# Shaping a minibinder against YdaF

The target is YdaF, a putative ribosomal N-acetyltransferase from bacteria. Its binding site combines a strand available for backbone pairing, the N-terminal loop leading into that strand, and a neighbouring helix bearing both hydrophobic and charged side chains.

Target sequence: MGIIHKEIKKLIGTMGYDAIQIKNKRADIGYDINSNYWRQGFAIEAINEVIQFGFTKLDLNRIGSVVFPDNIASLNLLKKVGFTKEGLLREYIIQNNIARDTVVLSLLKKEYLVK

Starting binder, 94 residues: DSDVRLEYLIIEAGGERVLWPVVHGRDPPRQAELYRRILEAGDISPAEAARRAGELAERMREEARESRDDDEARDYERASRALRAARRSFEALQ

Computed backbone of the complex, before any changes:
């Protein structure tokens, strides 16, 4: 650590909402955690805080997520938080000129409040 | 309908983790409304939020300069720019 005490601030990653649609009360959650700092307990704490904000302060009804099928860590995290797999979107994302399938998951406000 | 995105920067400081909000988009009234909701939820004034955003932005700029990884440096620079934009938005809420 390059400082004398707890003053170093490191960027671990990002997490947030895109495709926010106020009229339809939905948004998609996404995140990008640096592999050097990946921790299951930490990621789940962060995502739960972001989800709580979405449902209680943004008045969302649905939080969705679109995940590549081979991203097992993300799929496991979303399932642990309580997301439901809805299906596969064929060729949903073009990445490096290659069309890739994605898994769609969602969490509904009524499911969140019951927990 | 909204062209607004909410991003939380996940920052570690002394073993503690902070989620810092940044709002992106091209709709200033909606951006301001989202920032107001965030600040109310965190019980923090626009002035204090602006001060902290400025401090974090400066720290991210320093981390970018010290990083030996080009991708990491770029992430820190992007975070610094986003935080400076957030500071301006907080100042405008006053």
């Amino acid at each position: 650590m390059g400082i004398i005490h707890k003053e170093i601030k490191k960027l671990i990653g990002t997490m947030g909402y895109d495709a926010i649609q106020i009229k339809n009360k939905r948004a998609d959650i996404g995140y990008d955690i640096n592999s050097n700092y990946w921790r299951q307990g930490f990621a789940i704490e962060a995502i739960n805080e972001v989800i709580q904000f979405g449902f209680t302060k943004l008045d969302l009804n649905r939080i969705g997520s679109v995940v590549f099928p081979d991203n097992i860590a993300s799929l496991n995290l979303l399932k642990k938080v309580g997301f439901t797999k809805e299906g596969l979107l064929r060729e949903y994302i073009i990445q490096n000129n290659i069309a890739r399938d994605t898994v769609v998951l969602s969490l509904l406000k009524k499911e969140y409040l019951v927990k | 309908d909204s062209d607004v995105r909410l991003e939380y920067l996940i920052i570690e400081a002394g073993g503690e983790r902070v989620l810092w909000p940044v709002v992106h988009g091209r709709d200033p009234p909606r951006q301001a409304e989202l920032y107001r909701r965030i600040l109310e939820a965190g019980d923090i004034s626009p002035a204090e939020a602006a001060r902290r955003a400025g401090e974090l932005a400066e720290r991210m700029r320093e981390e970018a300069r010290e990083s030996r990884d080009d991708d990491e440096a770029r992430d820190y620079e992007r975070a610094s720019r986003a935080l400076r934009a957030a500071r301006r938005s907080f100042e405008a809420l006053q």

The binder's first strand pairs with the target strand, while its second strand and first helix rest against the target helix. All structures and binding outcomes here are computer predictions, with nothing measured. Each mutant is made from and compared with the incumbent, the best design so far.

## The flanks of the paired strands

Leu19Asp, in the binder's second strand, is predicted to weaken binding and is dropped. Leucine lies against target Ala46 and Glu49, whereas aspartate puts a negative charge beside that glutamate. Binder Arg5 and Arg17 gain salt bridges, but binder Ile10 and Leu34 lose their packing with target Phe42 and Leu58, respectively. Repulsion and lost hydrophobic contact probably outweigh the new ion pairs.

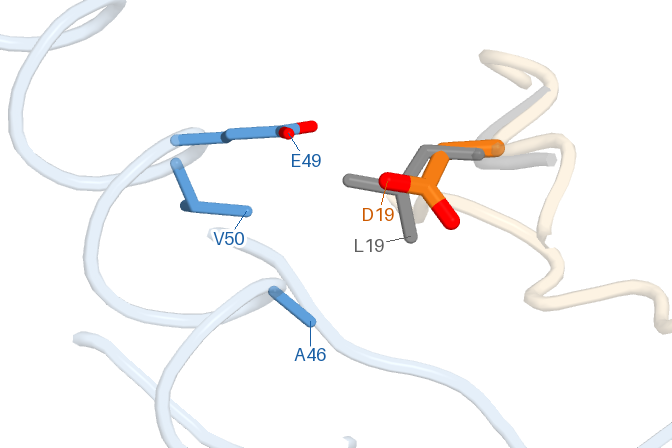
Leu19Asp, with the old side chain in gray, the new one in orange, and target Ala46, Glu49 and Val50 in blue. Only one of the repeated predictions is pictured each time, with dashes for its possible hydrogen bonds; a bond that most other predictions lack is treated as absent in the text.

Weaker binding is also predicted for Leu56Asp, in the binder's second helix, so the starting design stays. The leucine has no consistent target partner. Aspartate forms a salt bridge with target Lys9, and further contacts appear with target Glu7 and Leu11. These gains do not explain the result, though aspartate's poor suitability for helices may contribute.

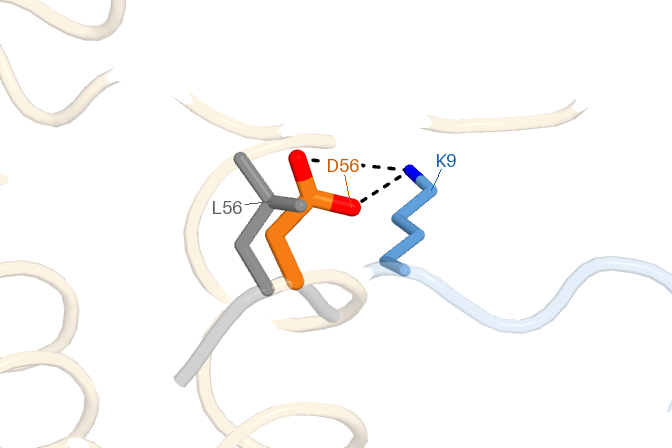
Leu56Asp beside target Lys9.

Arg59Leu, a turn further along the same helix, leaves predicted binding about the same and is not kept. Arginine only grazes target Ile8, while leucine rests against target Lys9. A lysine's hydrocarbon stem can support nonpolar packing, but that seems to be worth little here.

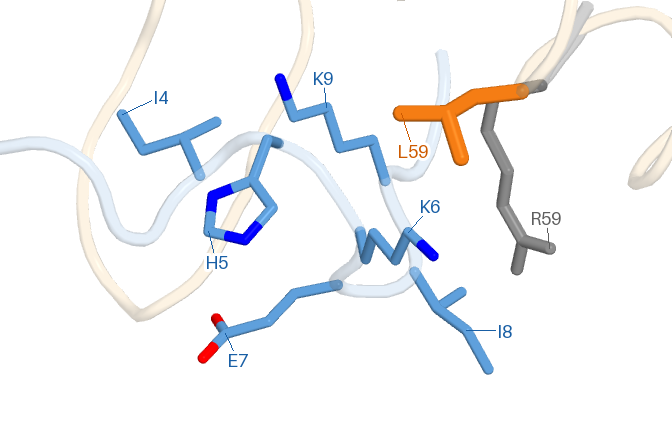
Arg59Leu with the target segment from Ile4 to Lys9.

## The target strand and its neighbouring helix

Tyr8Trp, in the binder's first strand, is predicted to strengthen binding, and this mutant becomes the incumbent. Both residues make a backbone hydrogen bond with target Met15 and touch target Val50, but tryptophan also reaches target Gly16, Tyr17 and Phe53. Its larger ring system probably fills the space between the target's strand and helix more completely. Elsewhere, binder Arg17 gains a salt bridge with target Glu45, although binder Arg59 comes near the like-charged target Lys9 and binder Leu34 loses target Leu58.

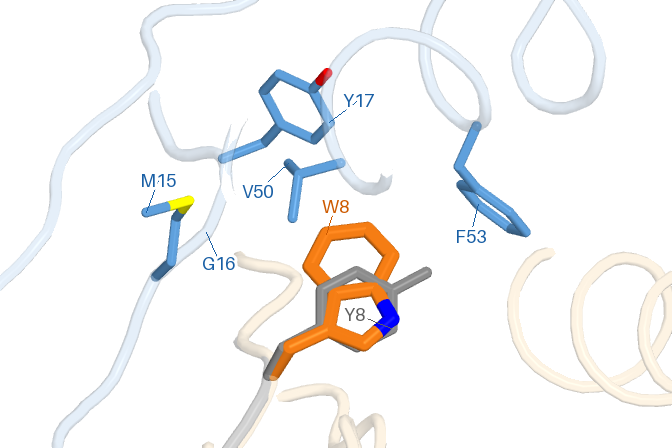
Tyr8Trp among target Met15, Gly16, Tyr17, Val50 and Phe53.

Predicted binding is essentially unchanged by Ser2Ala, in the binder's N-terminal loop, so serine stays. Serine touches target Ala19, whereas alanine finds no lasting partner, and binder Tyr76 picks up a hydrogen bond to the backbone of target Lys9. The serine contact appears dispensable.

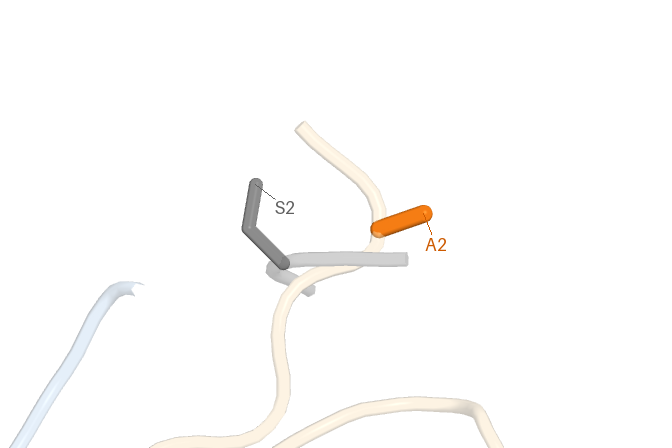
Ser2Ala, with the old binder laid onto the new pose and no target residue near enough to draw.

Arg37Met, in the binder's first helix, makes no clear difference to predicted binding and is set aside. Arginine donates a hydrogen bond to the backbone of target Lys57, while methionine leans on target Leu58 instead. Binder Arg17 also gains a salt bridge with target Glu49 and leaves target Ile12. A flexible nonpolar contact may be a roughly even trade for the hydrogen bond.

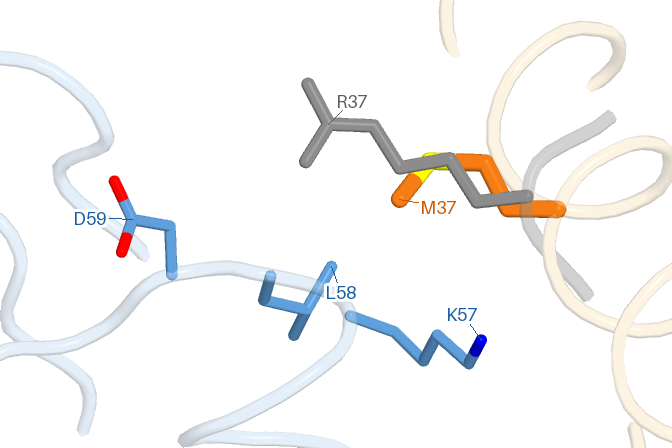
Arg37Met near target Lys57, Leu58 and Asp59.

With Arg17Leu, in the binder's second strand, binding is predicted to strengthen, and the edit is carried forward. Arginine lies across target Ile12 and Phe42 and forms a salt bridge with target Glu45. Leucine gives up that bridge and packs against Phe42 and Glu45. Nearby, binder Ile10 gains target Met15 and Ala46, and binder Glu12 gains target Phe42. A compact hydrophobic side chain seems to let the sheet settle against the helix, which may be worth more than a surface ion pair competing with water.

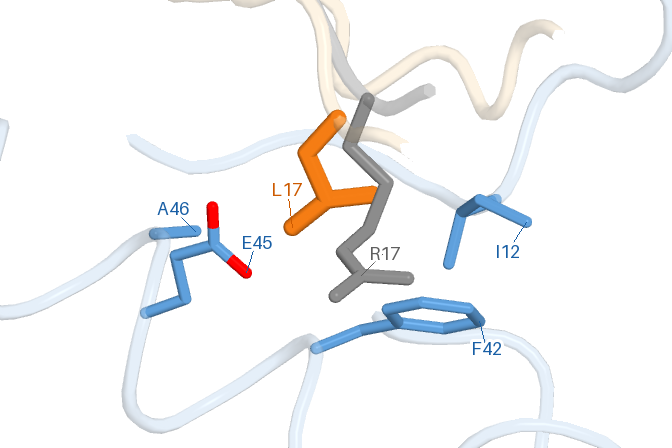
Arg17Leu with target Ile12, Phe42, Glu45 and Ala46.

## The rim of the site

Trp20Phe + Glu63Arg is predicted to strengthen binding, and both edits join the incumbent. At binder position 20, in the second strand, neither aromatic residue holds a steady target contact. In the binder's second helix, Glu63 only brushes target Lys9, whereas arginine lies along it and hydrogen-bonds to its backbone, using a donor group that glutamate lacks. Meanwhile, binder Glu7 loses its hydrogen bond to target Thr14, and binder Ala41 loses target Phe53. The arginine offers the more visible explanation, but the two edits cannot be credited separately.

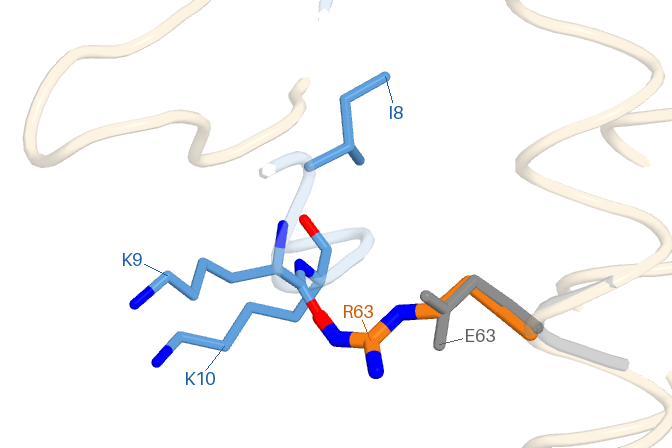
Glu63Arg beside target Ile8, Lys9 and Lys10.

Arg37Trp, in the binder's first helix, is predicted to weaken binding, so arginine remains. Tryptophan exchanges the hydrogen bond to target Lys57 for packing against target Ile22 and Leu58. At the same time, binder Leu6 loses target Phe53, and binder Leu19 loses target Ala46 and Glu49. Methionine gives up the same hydrogen bond without penalty, so the likelier cause is the bulky, rigid ring disturbing the fit elsewhere.

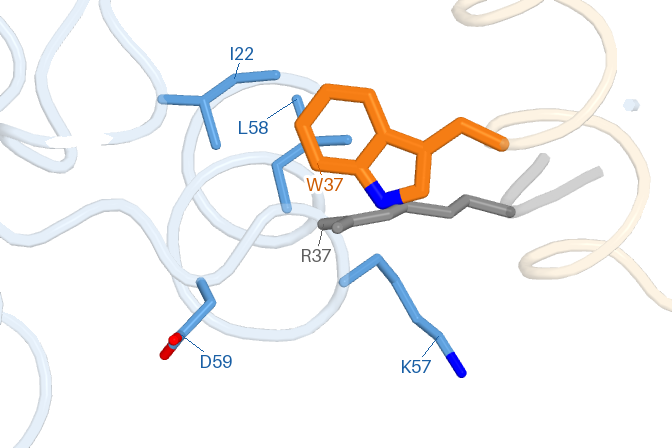
Arg37Trp with target Ile22, Lys57, Leu58 and Asp59.

Gly14Lys, in the loop between the binder's strands, has little effect on predicted binding and is not adopted. Glycine scarcely reaches target Glu7. Lysine rests against it but forms no salt bridge, a reminder that neighbouring opposite charges need not make a useful pair.

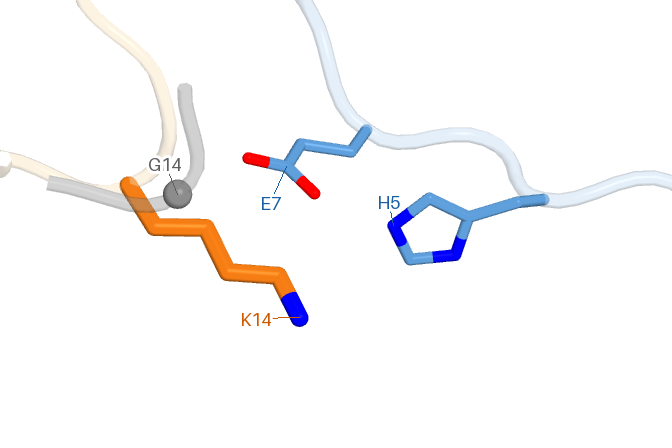
Gly14Lys near target His5 and Glu7.

## The binder's sheet and surrounding helices

Ile10Pro, in the binder's first strand, is predicted to weaken binding greatly and is rejected. Isoleucine makes backbone hydrogen bonds with target Ile12 and Gly13, and it packs against these as well as target Thr14, Met15 and Ala46. The mutant cannot be placed reliably on the target, so its contacts are unknown. Proline lacks an amide hydrogen and restricts the backbone, which probably disrupts strand pairing just as the branched hydrophobic side chain is lost.

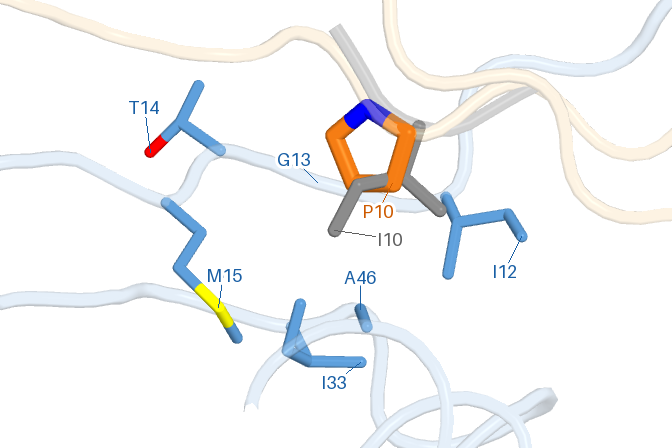
Ile10Pro with target Ile12 to Met15, Ile33 and Ala46.

For Leu19Tyr + Pro21Val + Arg59Asp + Asp75Tyr, predicted binding stays about level, and the incumbent is retained. In the binder's second strand, Tyr19 keeps leucine's contacts with target Ala46 and Glu49, while position 21 has no regular partner before or after. Binder position 59 trades packing on target Lys6 and Ile8 for a salt bridge with target Lys9. In the binder's third helix, Tyr75 makes fuller contact with target Leu11 than aspartate does. Position 19 appears to tolerate a larger uncharged side chain, although gains and losses among these edits could cancel.

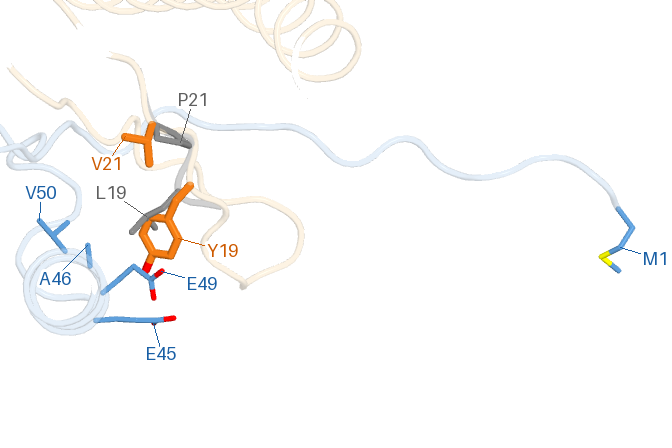
Leu19Tyr + Pro21Val with target Met1, Glu45, Ala46, Glu49 and Val50.

Arg30Met + Gly42Asp + Ala49Gly + Arg59Gln is predicted to strengthen binding and takes over as the incumbent. Two previously unengaged positions in the binder's first helix now reach the target: Met30 meets target Ile22, and Asp42 both touches target Met1 and hydrogen-bonds to its backbone. In the binder's second helix, position 49 remains without a steady partner, while Gln59 keeps target Ile8 but gives up target Lys6.

Elsewhere, binder Leu6 gains target Leu58, binder Glu7 and Ala41 recover their lost contacts, and binder Ile10 loses target Ala46. Extending the interface onto the target's loops plausibly helps, but no single edit is isolated.

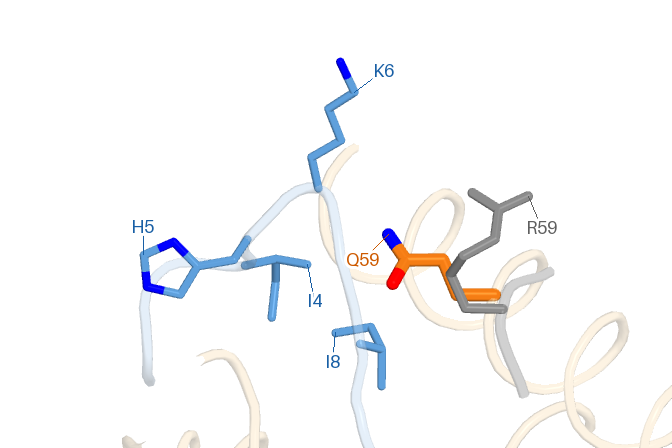
Arg59Gln beside target Ile4, His5, Lys6 and Ile8.

Binding is predicted to weaken sharply with Leu9Tyr + Leu34Ile + Ala41Glu + Arg52Met, and none of these edits is kept. In the incumbent, binder Leu9 in the first strand, Leu34 in the first helix and Arg52 in the second helix only skim the target. Binder Ala41, in the first helix, sits against target Phe53 and Lys57. The mutant yields no trustworthy bound structure. Crowding a charged glutamate against the phenylalanine is one possible cause, but the other edits might disturb the binder's own fold.

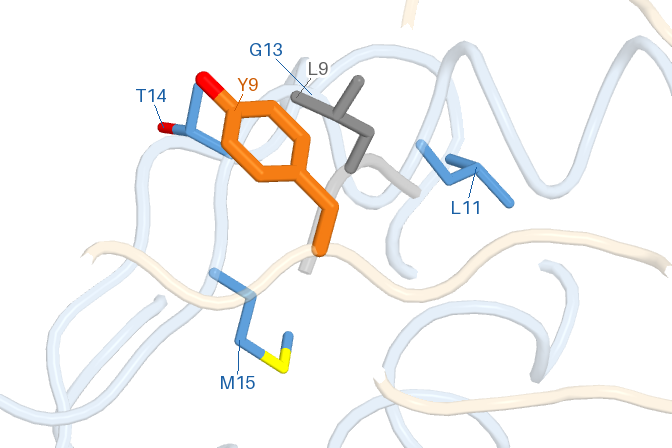
Leu9Tyr with target Leu11, Gly13, Thr14 and Met15.

## The target's N-terminus and the ends of its strand

Phe20Ile + Arg63Glu is predicted to weaken binding, so the incumbent stands. By this stage binder Phe20 lies against target Met1, a contact that isoleucine does not hold. Binder Arg63 hydrogen-bonds to the backbone of target Ile8 and Lys9, which glutamate hardly reaches. Binder Ile10 also shifts from target Ile33 to Ala46. The result fits a useful role for the arginine, but position 20 again changes alongside it, so either loss could matter.

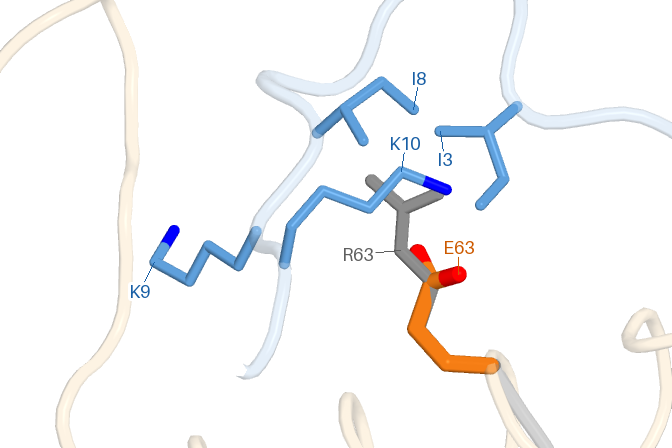
Arg63Glu near target Ile3, Ile8, Lys9 and Lys10.

Arg5His, at the start of the binder's first strand, leaves predicted binding much as it is and is not carried forward. Arginine rests on target Asp18, whereas histidine hydrogen-bonds to the backbone of target Tyr17. Binder Ser2 gains backbone pairing with target Ile20, and binder Glu16 gains a salt bridge with target Lys6. These may be offset by the loss of binder Leu6's packing on target Leu58 and binder Glu7's hydrogen bond to target Thr14.

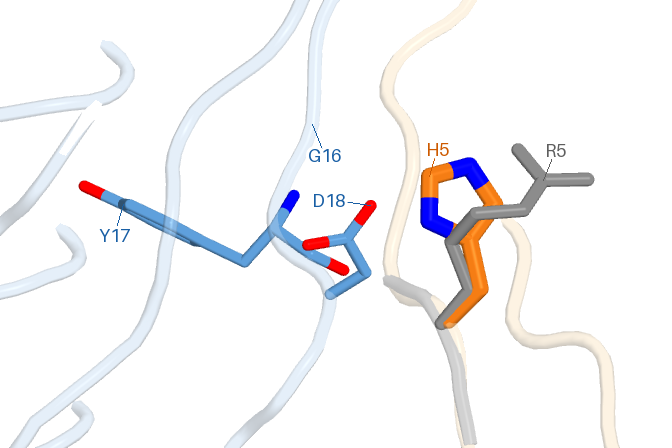
Arg5His beside target Gly16, Tyr17 and Asp18.

## The whole interface

The best design carries Tyr8Trp + Arg17Leu + Trp20Phe + Arg30Met + Gly42Asp + Ala49Gly + Arg59Gln + Glu63Arg. It is predicted to bind far more strongly than the starting design, and its interface is modelled with confidence.

Final sequence: DSDVRLEWLIIEAGGELVLFPVVHGRDPPMQAELYRRILEADDISPAEGARRAGELAEQMRERARESRDDDEARDYERASRALRAARRSFEALQ

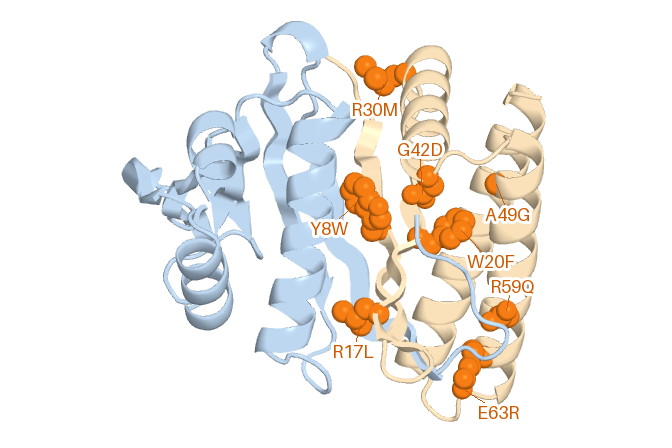
The final complex, with the target in pale blue, the binder in pale orange, and side chains that differ from the start as orange spheres.

Against YdaF, the predictions favor a binder strand that pairs with the target through the backbone of binder positions 6, 8, 10 and 12, supported by hydrophobic packing against the target helix. The clearest preferences on the binder are a large aromatic tryptophan at 8 and a compact nonpolar leucine at 17. Isoleucine at 10 and an uncharged packing residue at 19 are worth preserving, while 37 accepts a flexible arginine or methionine.

Around this core, the predictions favor reaching the target's loops, although the evidence comes from grouped edits. Binder Phe20 and Asp42 meet target Met1, binder Met30 covers target Ile22, and binder Arg63 donates hydrogen bonds to the target backbone.

On the binder, they argue against proline at 10, negative charge at 19, aspartate at 56 and a bulky ring at 37. Less certainly, position 41 is best left small and nonpolar where it faces target Phe53.